# Mutational analysis of a nanobody designed against SNAI

The target was the ricin B-type lectin domain of the ribosome-inactivating protein SNAI from Sambucus nigra.

Target sequence: VEPLVTFIVGYKQMCLRENGENNFVWLEDCVLNRVQQEWALYGDGTIRVNSNRSLCVTSEDHEPSDLIVILKCEGSGNQRWVFNTNGTISNPNAKLLMDVAQRDVSLRKIILYRPTGNPNQQWITT

Starting nanobody, numbered sequentially rather than by an antibody scheme: DVQLVESGGGLVQPGGSLRLSCAASESILNIELVAWYRQGPGEQRELVAVIFNSGDTLYADSVKGRFTISRDNAKNMVYLLMSNLRPEDTAVYYCNRDRMGPWGQGTQVTVSS

Predicted complex (target, then binder):
Amino acid sequence: VEPLVTFIVGYKQMCLRENGENNFVWLEDCVLNRVQQEWALYGDGTIRVNSNRSLCVTSEDHEPSDLIVILKCEGSGNQRWVFNTNGTISNPNAKLLMDVAQRDVSLRKIILYRPTGNPNQQWITT
Amino acid sequence: DVQLVESGGGLVQPGGSLRLSCAASESILNIELVAWYRQGPGEQRELVAVIFNSGDTLYADSVKGRFTISRDNAKNMVYLLMSNLRPEDTAVYYCNRDRMGPWGQGTQVTVSS
């Protein structure tokens, strides 16, 4: 089964983008057909860079405020994500949510954080 | 759950125009975005255009300058005006608020000489 290829729209109607292997992700203005904003959602729970499907969205330390980074896919819980019906994206191993740090897109920091119910933890695939 | 229902598809000649409609079961002011997608035979659904609740719009490169997405808040409608249609625009068109679903039945657009 082919992965679902999608944009991930978050806080302030901005899109999640990758910045290459070993670099952090952040939100920026959505630009359709910008390959850095395209993600492949695999059945194994990984969110992969669509242009290089060997690379995975990763949280290495599973601590609150841990920055989310792109690393080679290795099959670990650090790279498992669930898109929940309430609009959150969780890492079940850490029991934390994908979060725009401090509700401030200008910081360019996407982290794991405890559930807060706030809009900076809301995500839409499109 | 918000229901989105597509309509307005049909058969048109190359170079023709067609307006698709996306009717929402509740106020579209409460919907962060609505997007049109299309799916040709044997293909995955392709994102065509997005309209945000702010009014901002985005278009795929393949349709820029030919398609216009718009909204009518009073009627709870989102439209896709398609102009200068080409055979490669033939597809089932869907409107949705979330690529993961659920999806409606879609509306068939066929561009044929």

All structures and binding outcomes were predicted from modeled interfaces, not measured.

## 1. Binder position 30

The predicted effect of mutating asparagine 30 to glycine was about neutral. Neither residue at this CDR1 position touched the target consistently, and the starting design was kept.

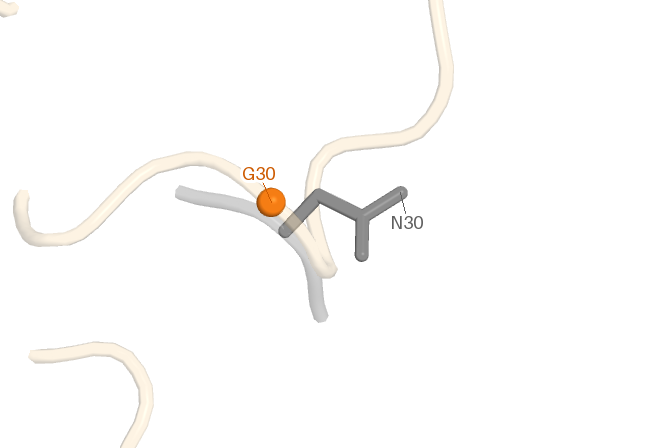
Asparagine 30 to glycine, with the old side chain gray and the new orange; target residues, blue in close-ups, are too distant to appear. In every panel, a dashed line is a polar contact in that particular model; the text goes by what most predictions agree on, which may be fewer bonds.

## 2. Binder positions 32, 52 and 59

Given glutamate 32 to leucine, phenylalanine 52 to leucine and tyrosine 59 to phenylalanine, binding was expected to fall far short of the starting design's. Glu32 in CDR1 had rested against target Ile124, while in CDR2, Phe52 had covered target Gln13 and Tyr59 had grazed target Leu32. The variant could not be placed reliably, leaving the cause unresolved.

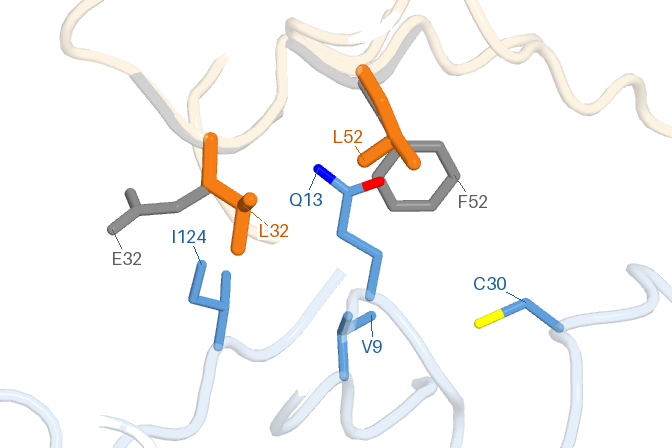
Glutamate 32 and phenylalanine 52 to leucine, overlaid on the earlier pose near target Gln13 and Ile124.

## 3. Binder positions 32, 56 and 100

With glutamate 32 to proline, aspartate 56 to asparagine and methionine 100 to leucine, affinity was predicted to rise, and all three mutations were carried forward. Pro32 still met target Ile124, and position 56 remained out of steady contact.

In CDR3, Leu100 kept methionine's contacts with target Phe83 and Thr125, reached target Leu4 and Leu41, and hydrogen-bonded through its backbone to Thr125. Binder Asp98 gained packing against target Ile124 and a bond to the Thr125 backbone, although binder Asp61 stopped packing against target Asn33. Branched leucine may have fitted its largely hydrophobic site better, but its contribution was not isolated.

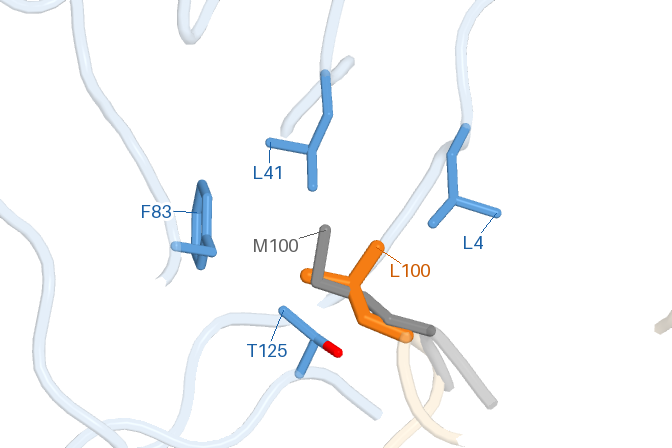
Methionine 100 to leucine among target Leu4, Leu41, Phe83 and Thr125.

## 4. Binder positions 33 and 99

Next to the best design so far, the variant with leucine 33 to phenylalanine and arginine 99 to histidine was predicted to bind far worse. No dependable complex emerged. Leu33 in CDR1 had contacted target Val9 and Ile124. Arg99 in CDR3 had lain against target Leu4, Thr6, Thr125 and Thr126, hydrogen-bonding to Thr125 and the Val5 backbone. Either added bulk at 33 or reduced reach at 99 could have been responsible.

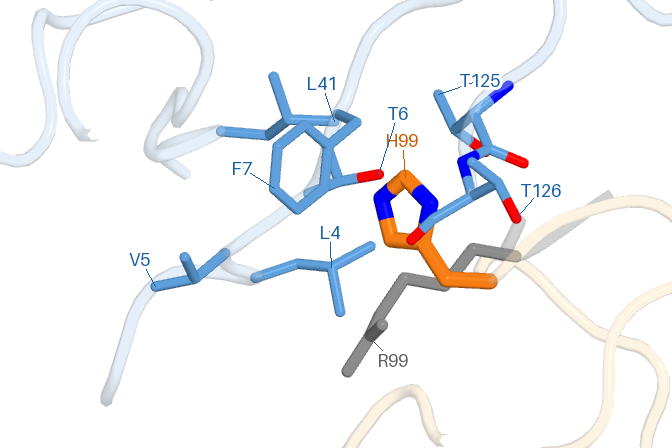
Arginine 99 to histidine, overlaid on the earlier pose near target Val5, Thr6 and Thr125.

## 5. Binder positions 32 and 99

With proline 32 to leucine and arginine 99 to threonine in place, the modeled binder greatly underperformed the best design so far. Leu32 preserved contact with target Ile124. Thr99 hydrogen-bonded to target Thr6 and Thr125 but lacked arginine's bonds to the Val5 and Thr125 backbones, and binder Asp98 and Leu100 each lost a bond to Thr125. New polar contacts apparently did not compensate for a loosened CDR3, though position 32 may have contributed.

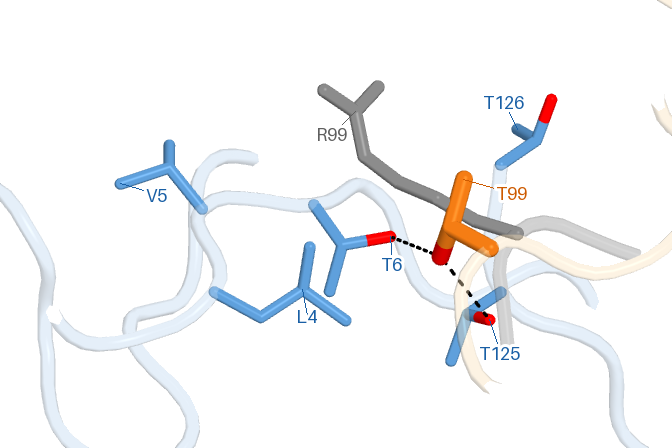
Arginine 99 to threonine beside target Val5, Thr6 and Thr125.

## 6. Binder position 52

Following phenylalanine 52 to leucine, predicted binding was far weaker than for the best design so far. Leu52 still touched target Gln13, while binder Leu33 gained contact with target Thr126 and binder Asp98 lost its bond to the target Thr125 backbone. These modest shifts did not readily explain the drop. A flat aromatic ring may have covered the glutamine better than leucine could.

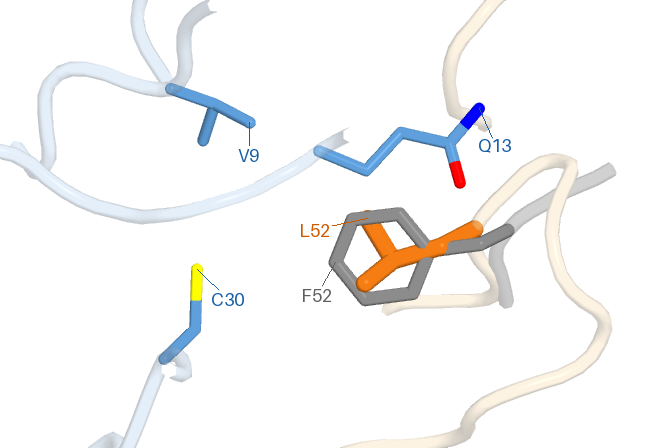
Phenylalanine 52 to leucine near target Val9, Gln13 and Cys30.

## 7. Binder positions 99 and 100

The computed effect of arginine 99 to phenylalanine and leucine 100 to asparagine was strongly detrimental. The model found no reliable arrangement. Plausibly, the mutations reversed the chemistry needed here, removing arginine's hydrogen-bond donors and directing a polar amide toward target Leu4, Leu41 and Phe83.

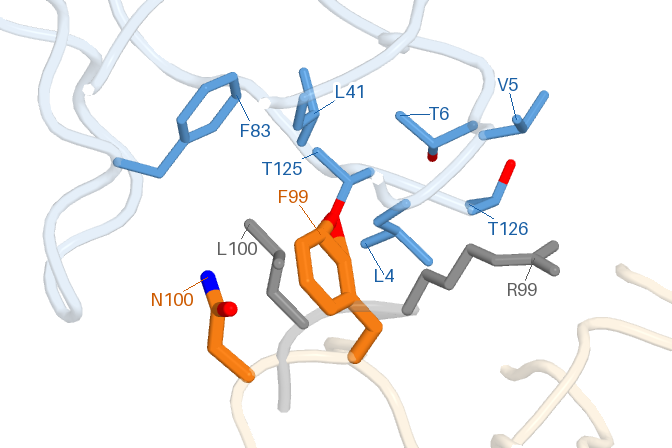
Arginine 99 to phenylalanine and leucine 100 to asparagine near target Leu4, Phe83 and Thr125.

## 8. Binder positions 52 and 100

Given phenylalanine 52 to methionine and leucine 100 to tryptophan, the variant was expected to fall far short of the best design so far. Met52 still met target Gln13, and Trp100 retained leucine's packing partners. Binder Asp98, however, lost its packing against target Ile124 and its bond to the Thr125 backbone. Tryptophan may have crowded CDR3, but losing Phe52 might alone have sufficed, as in step 6.

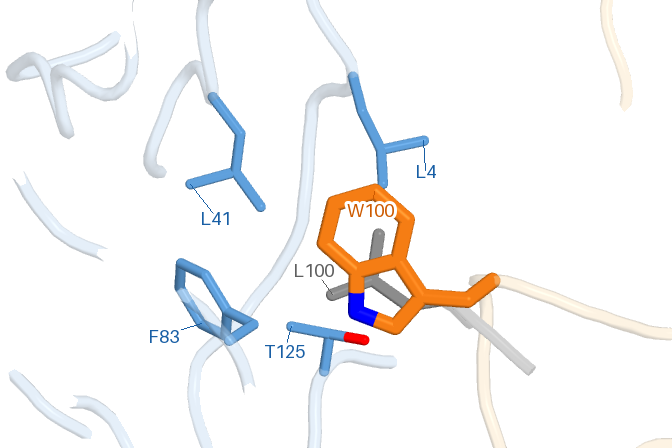
Leucine 100 to tryptophan among target Leu4, Leu41, Phe83 and Thr125.

## 9. Binder positions 32, 58 and 100

With proline 32 to lysine, leucine 58 to isoleucine and leucine 100 to alanine, affinity was predicted to fall sharply. Placement became uncertain. Alanine was probably too small to fill leucine's site, but the variant also introduced charge near target Ile124 and reshaped a CDR2 side chain that had met target Cys30 and Leu32.

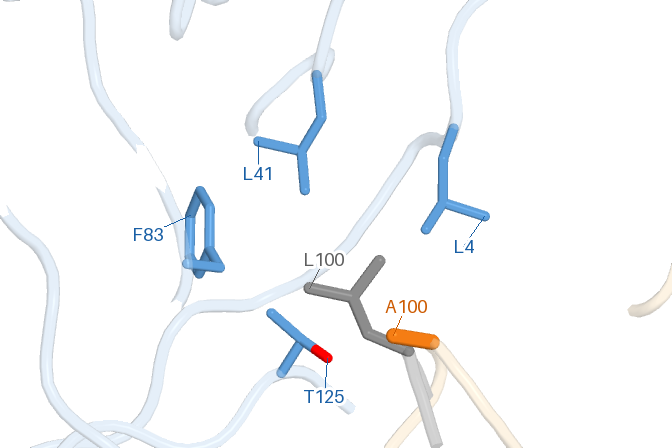
Leucine 100 to alanine, overlaid on the earlier pose near target Leu4, Leu41 and Phe83.

## 10. Binder positions 52, 59 and 99

The variant with phenylalanine 52 to glutamine, tyrosine 59 to phenylalanine and arginine 99 to histidine was predicted to bind far worse than the best design so far. It yielded no trustworthy complex. Losing the ring against target Gln13 and arginine's reach toward target Val5 were plausible, inseparable causes.

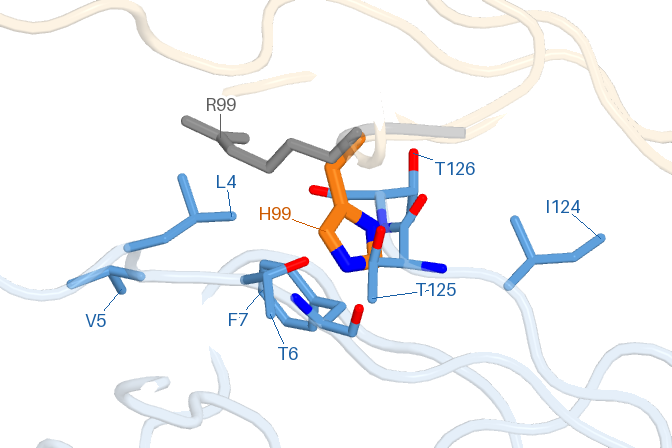
Arginine 99 to histidine, overlaid on the earlier pose near target Val5, Thr125 and Thr126.

## 11. Binder position 33

With leucine 33 to lysine in place, the modeled binder greatly underperformed the best design so far. Its position on the target became uncertain. Leucine had nestled against target Val9 and Ile124, nonpolar side chains that probably could not offset the cost of burying a charge.

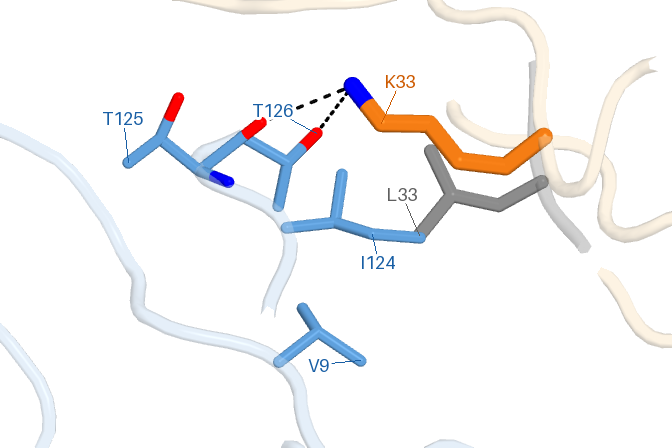
Leucine 33 to lysine beside target Val9 and Ile124.

## 12. Binder positions 52 and 59

Following phenylalanine 52 to asparagine and tyrosine 59 to leucine, predicted binding was far weaker than for the best design so far. The nanobody adopted a different pose, with Asn52 against target Arg17 and Trp26 and hydrogen-bonded to target Asn19 and Glu28. Leu59 made no lasting contact. The new bonds apparently could not replace the original interface.

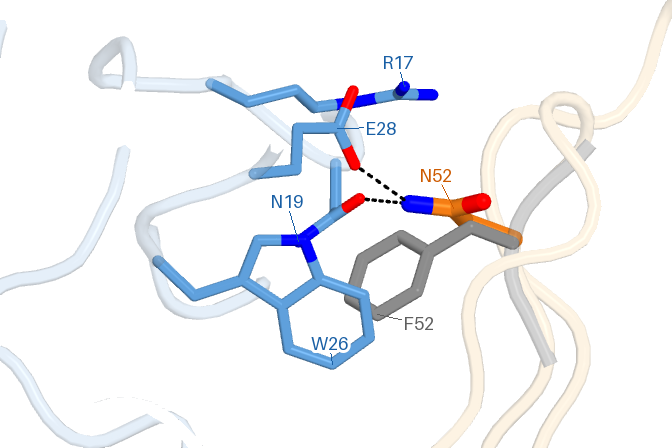
Phenylalanine 52 to asparagine near target Arg17, Asn19, Trp26 and Glu28, with the old binder overlaid on the new pose.

## 13. Binder positions 33, 52 and 59

The computed effect of leucine 33 to phenylalanine, phenylalanine 52 to arginine and tyrosine 59 to isoleucine was strongly detrimental. Without a reliable structure, crowding at target Val9 and Ile124 and loss of the ring at target Gln13 remained only possible explanations.

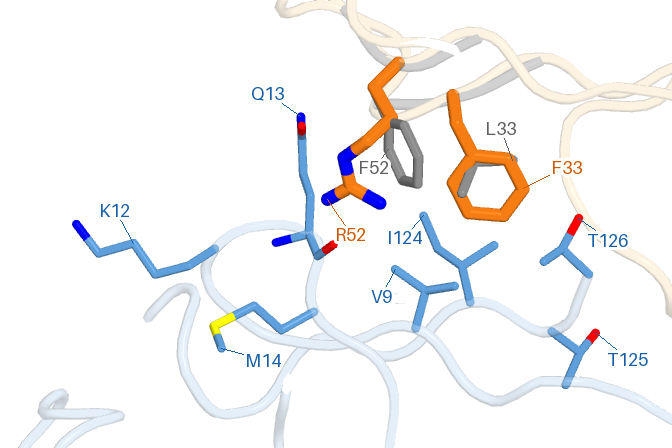
Leucine 33 to phenylalanine and phenylalanine 52 to arginine, overlaid on the earlier pose near target Val9, Gln13 and Ile124.

## 14. Binder positions 29, 31 and 56

Given leucine 29 to serine, isoleucine 31 to phenylalanine and asparagine 56 to aspartate, the variant was expected to roughly equal the best design so far and was not retained. None of these CDR1 and CDR2 positions engaged the target steadily. Bonds from binder Asn53 to target Gln13 and binder Asp98 to the target Thr125 backbone disappeared, suggesting neither was essential.

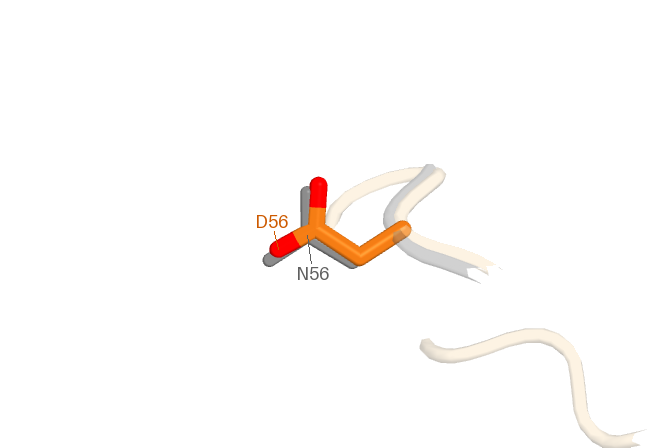
Asparagine 56 to aspartate, with no target residue nearby.

## 15. Binder positions 34 and 54

With valine 34 to isoleucine and serine 54 to threonine, affinity was predicted to rise, and both mutations were carried forward. Position 34 in CDR1 made no regular target contact, while Thr54 in CDR2 preserved serine's hydrogen bond to target Gln13. The unchanged contacts did not explain the gain, though the slightly larger side chains may have steadied the loops.

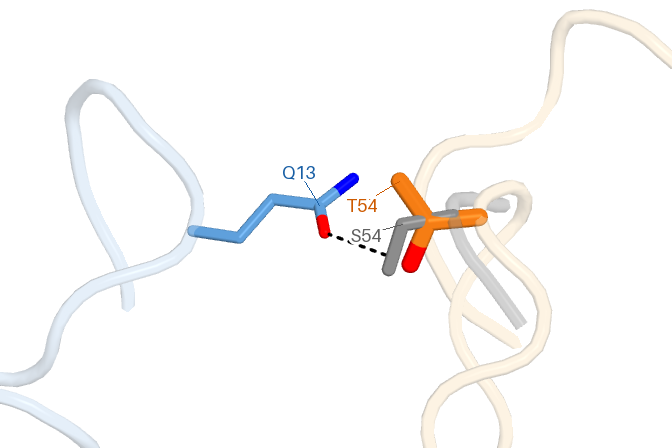
Serine 54 to threonine beside target Gln13.

## 16. Binder position 35

Next to the best design so far, the alanine 35 to glutamate variant was predicted to bind far worse. It could not be positioned with confidence. Ala35 in CDR1 had only brushed target Thr126, but the space probably could not accommodate a longer, charged side chain.

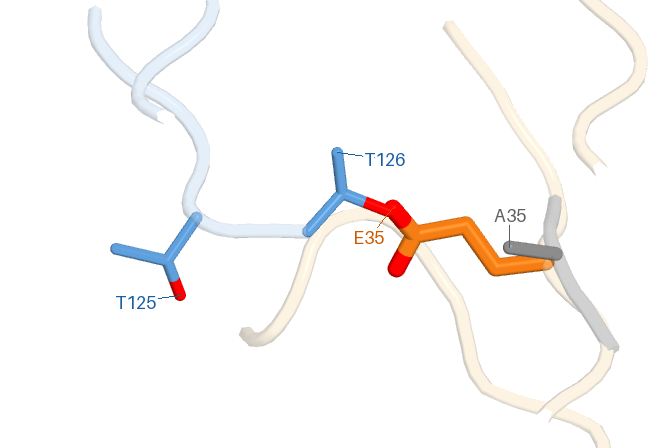
Alanine 35 to glutamate, overlaid on the earlier pose near target Thr125 and Thr126.

## 17. Binder positions 50, 52 and 100

With valine 50 to leucine, phenylalanine 52 to asparagine and leucine 100 to methionine in place, the modeled binder greatly underperformed the best design so far. No convincing complex resulted. Because the starting design had accommodated Met100, likelier causes were the loss of Phe52 or added bulk where Val50 had skimmed target Thr126.

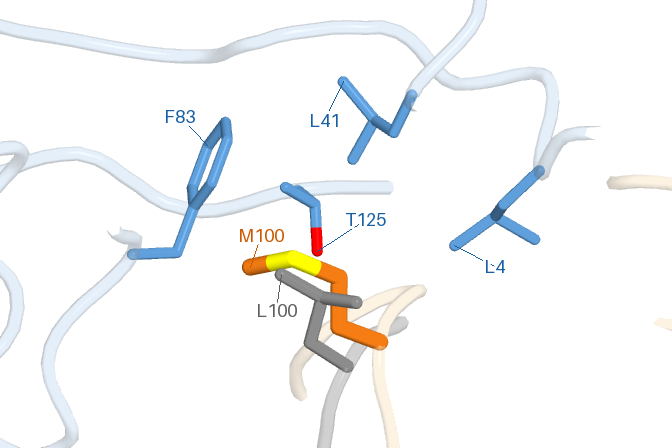
Leucine 100 to methionine, overlaid on the earlier pose near target Phe83 and Thr125.

## 18. Binder position 57

Following threonine 57 to isoleucine, the target was predicted to be bound about as well as by the best design so far. Neither residue at this CDR2 position made persistent contact, although binder Leu33 gained packing against target Thr126. The mutation was not kept.

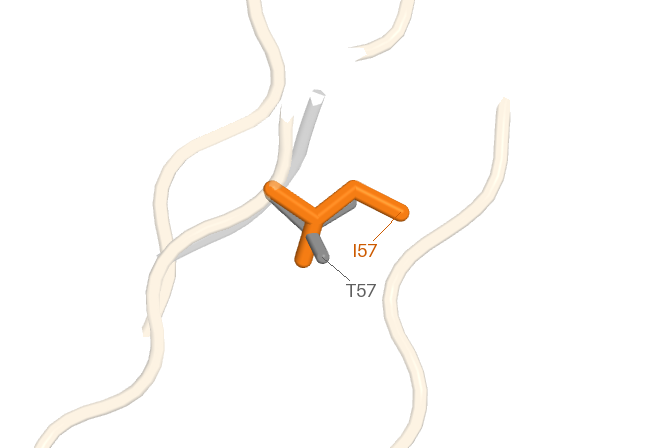
Threonine 57 to isoleucine, with no target residue nearby.

## 19. Binder position 101

The predicted effect of glycine 101 to alanine was favorable, and the mutation was retained. Neither residue steadily touched the target. Binder Arg99 lost its bond to target Val5, and binder Leu100 its contact with target Leu41, so contacts did not explain the gain. Alanine may have restricted the flexibility of CDR3.

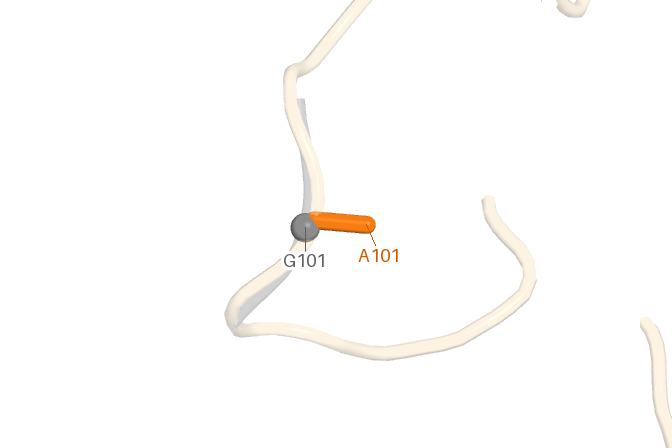
Glycine 101 to alanine, with no target residue nearby.

## Final design and target preferences

The overall best design carried Pro32, Ile34, Thr54, Asn56, Leu100 and Ala101. It had a confidently modeled interface and was predicted to bind far better than the starting design.

Final sequence: DVQLVESGGGLVQPGGSLRLSCAASESILNIPLIAWYRQGPGEQRELVAVIFNTGNTLYADSVKGRFTISRDNAKNMVYLLMSNLRPEDTAVYYCNRDRLAPWGQGTQVTVSS

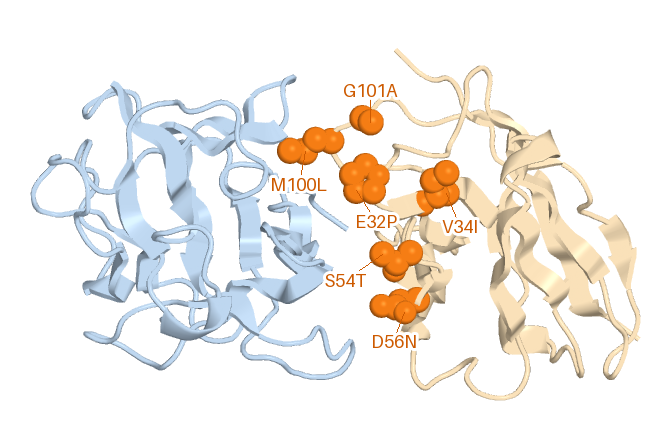
The final complex, with the target pale blue, the binder pale orange and mutated side chains as orange spheres.

The predictions favored a CDR3 hydrogen-bonded to target Thr125 through Asp98, a long Arg99 and a medium-sized hydrophobic Leu100 facing target Leu4 and Phe83. They also favored aliphatic Leu33 against target Val9 and Ile124, and aromatic Phe52 with polar Asn53 and Thr54 around target Gln13. Framework residues Tyr37, Gln44, Leu47 and Asp61 extended the final interface but were never varied.

The clearest changes to avoid were lysine at 33, glutamate at 35 and leucine at 52. Every variant lacking Phe52 or Arg99 fared far worse, although Arg99 was never mutated alone. Overall, the predictions favored preserving these anchors and making mostly conservative changes around them.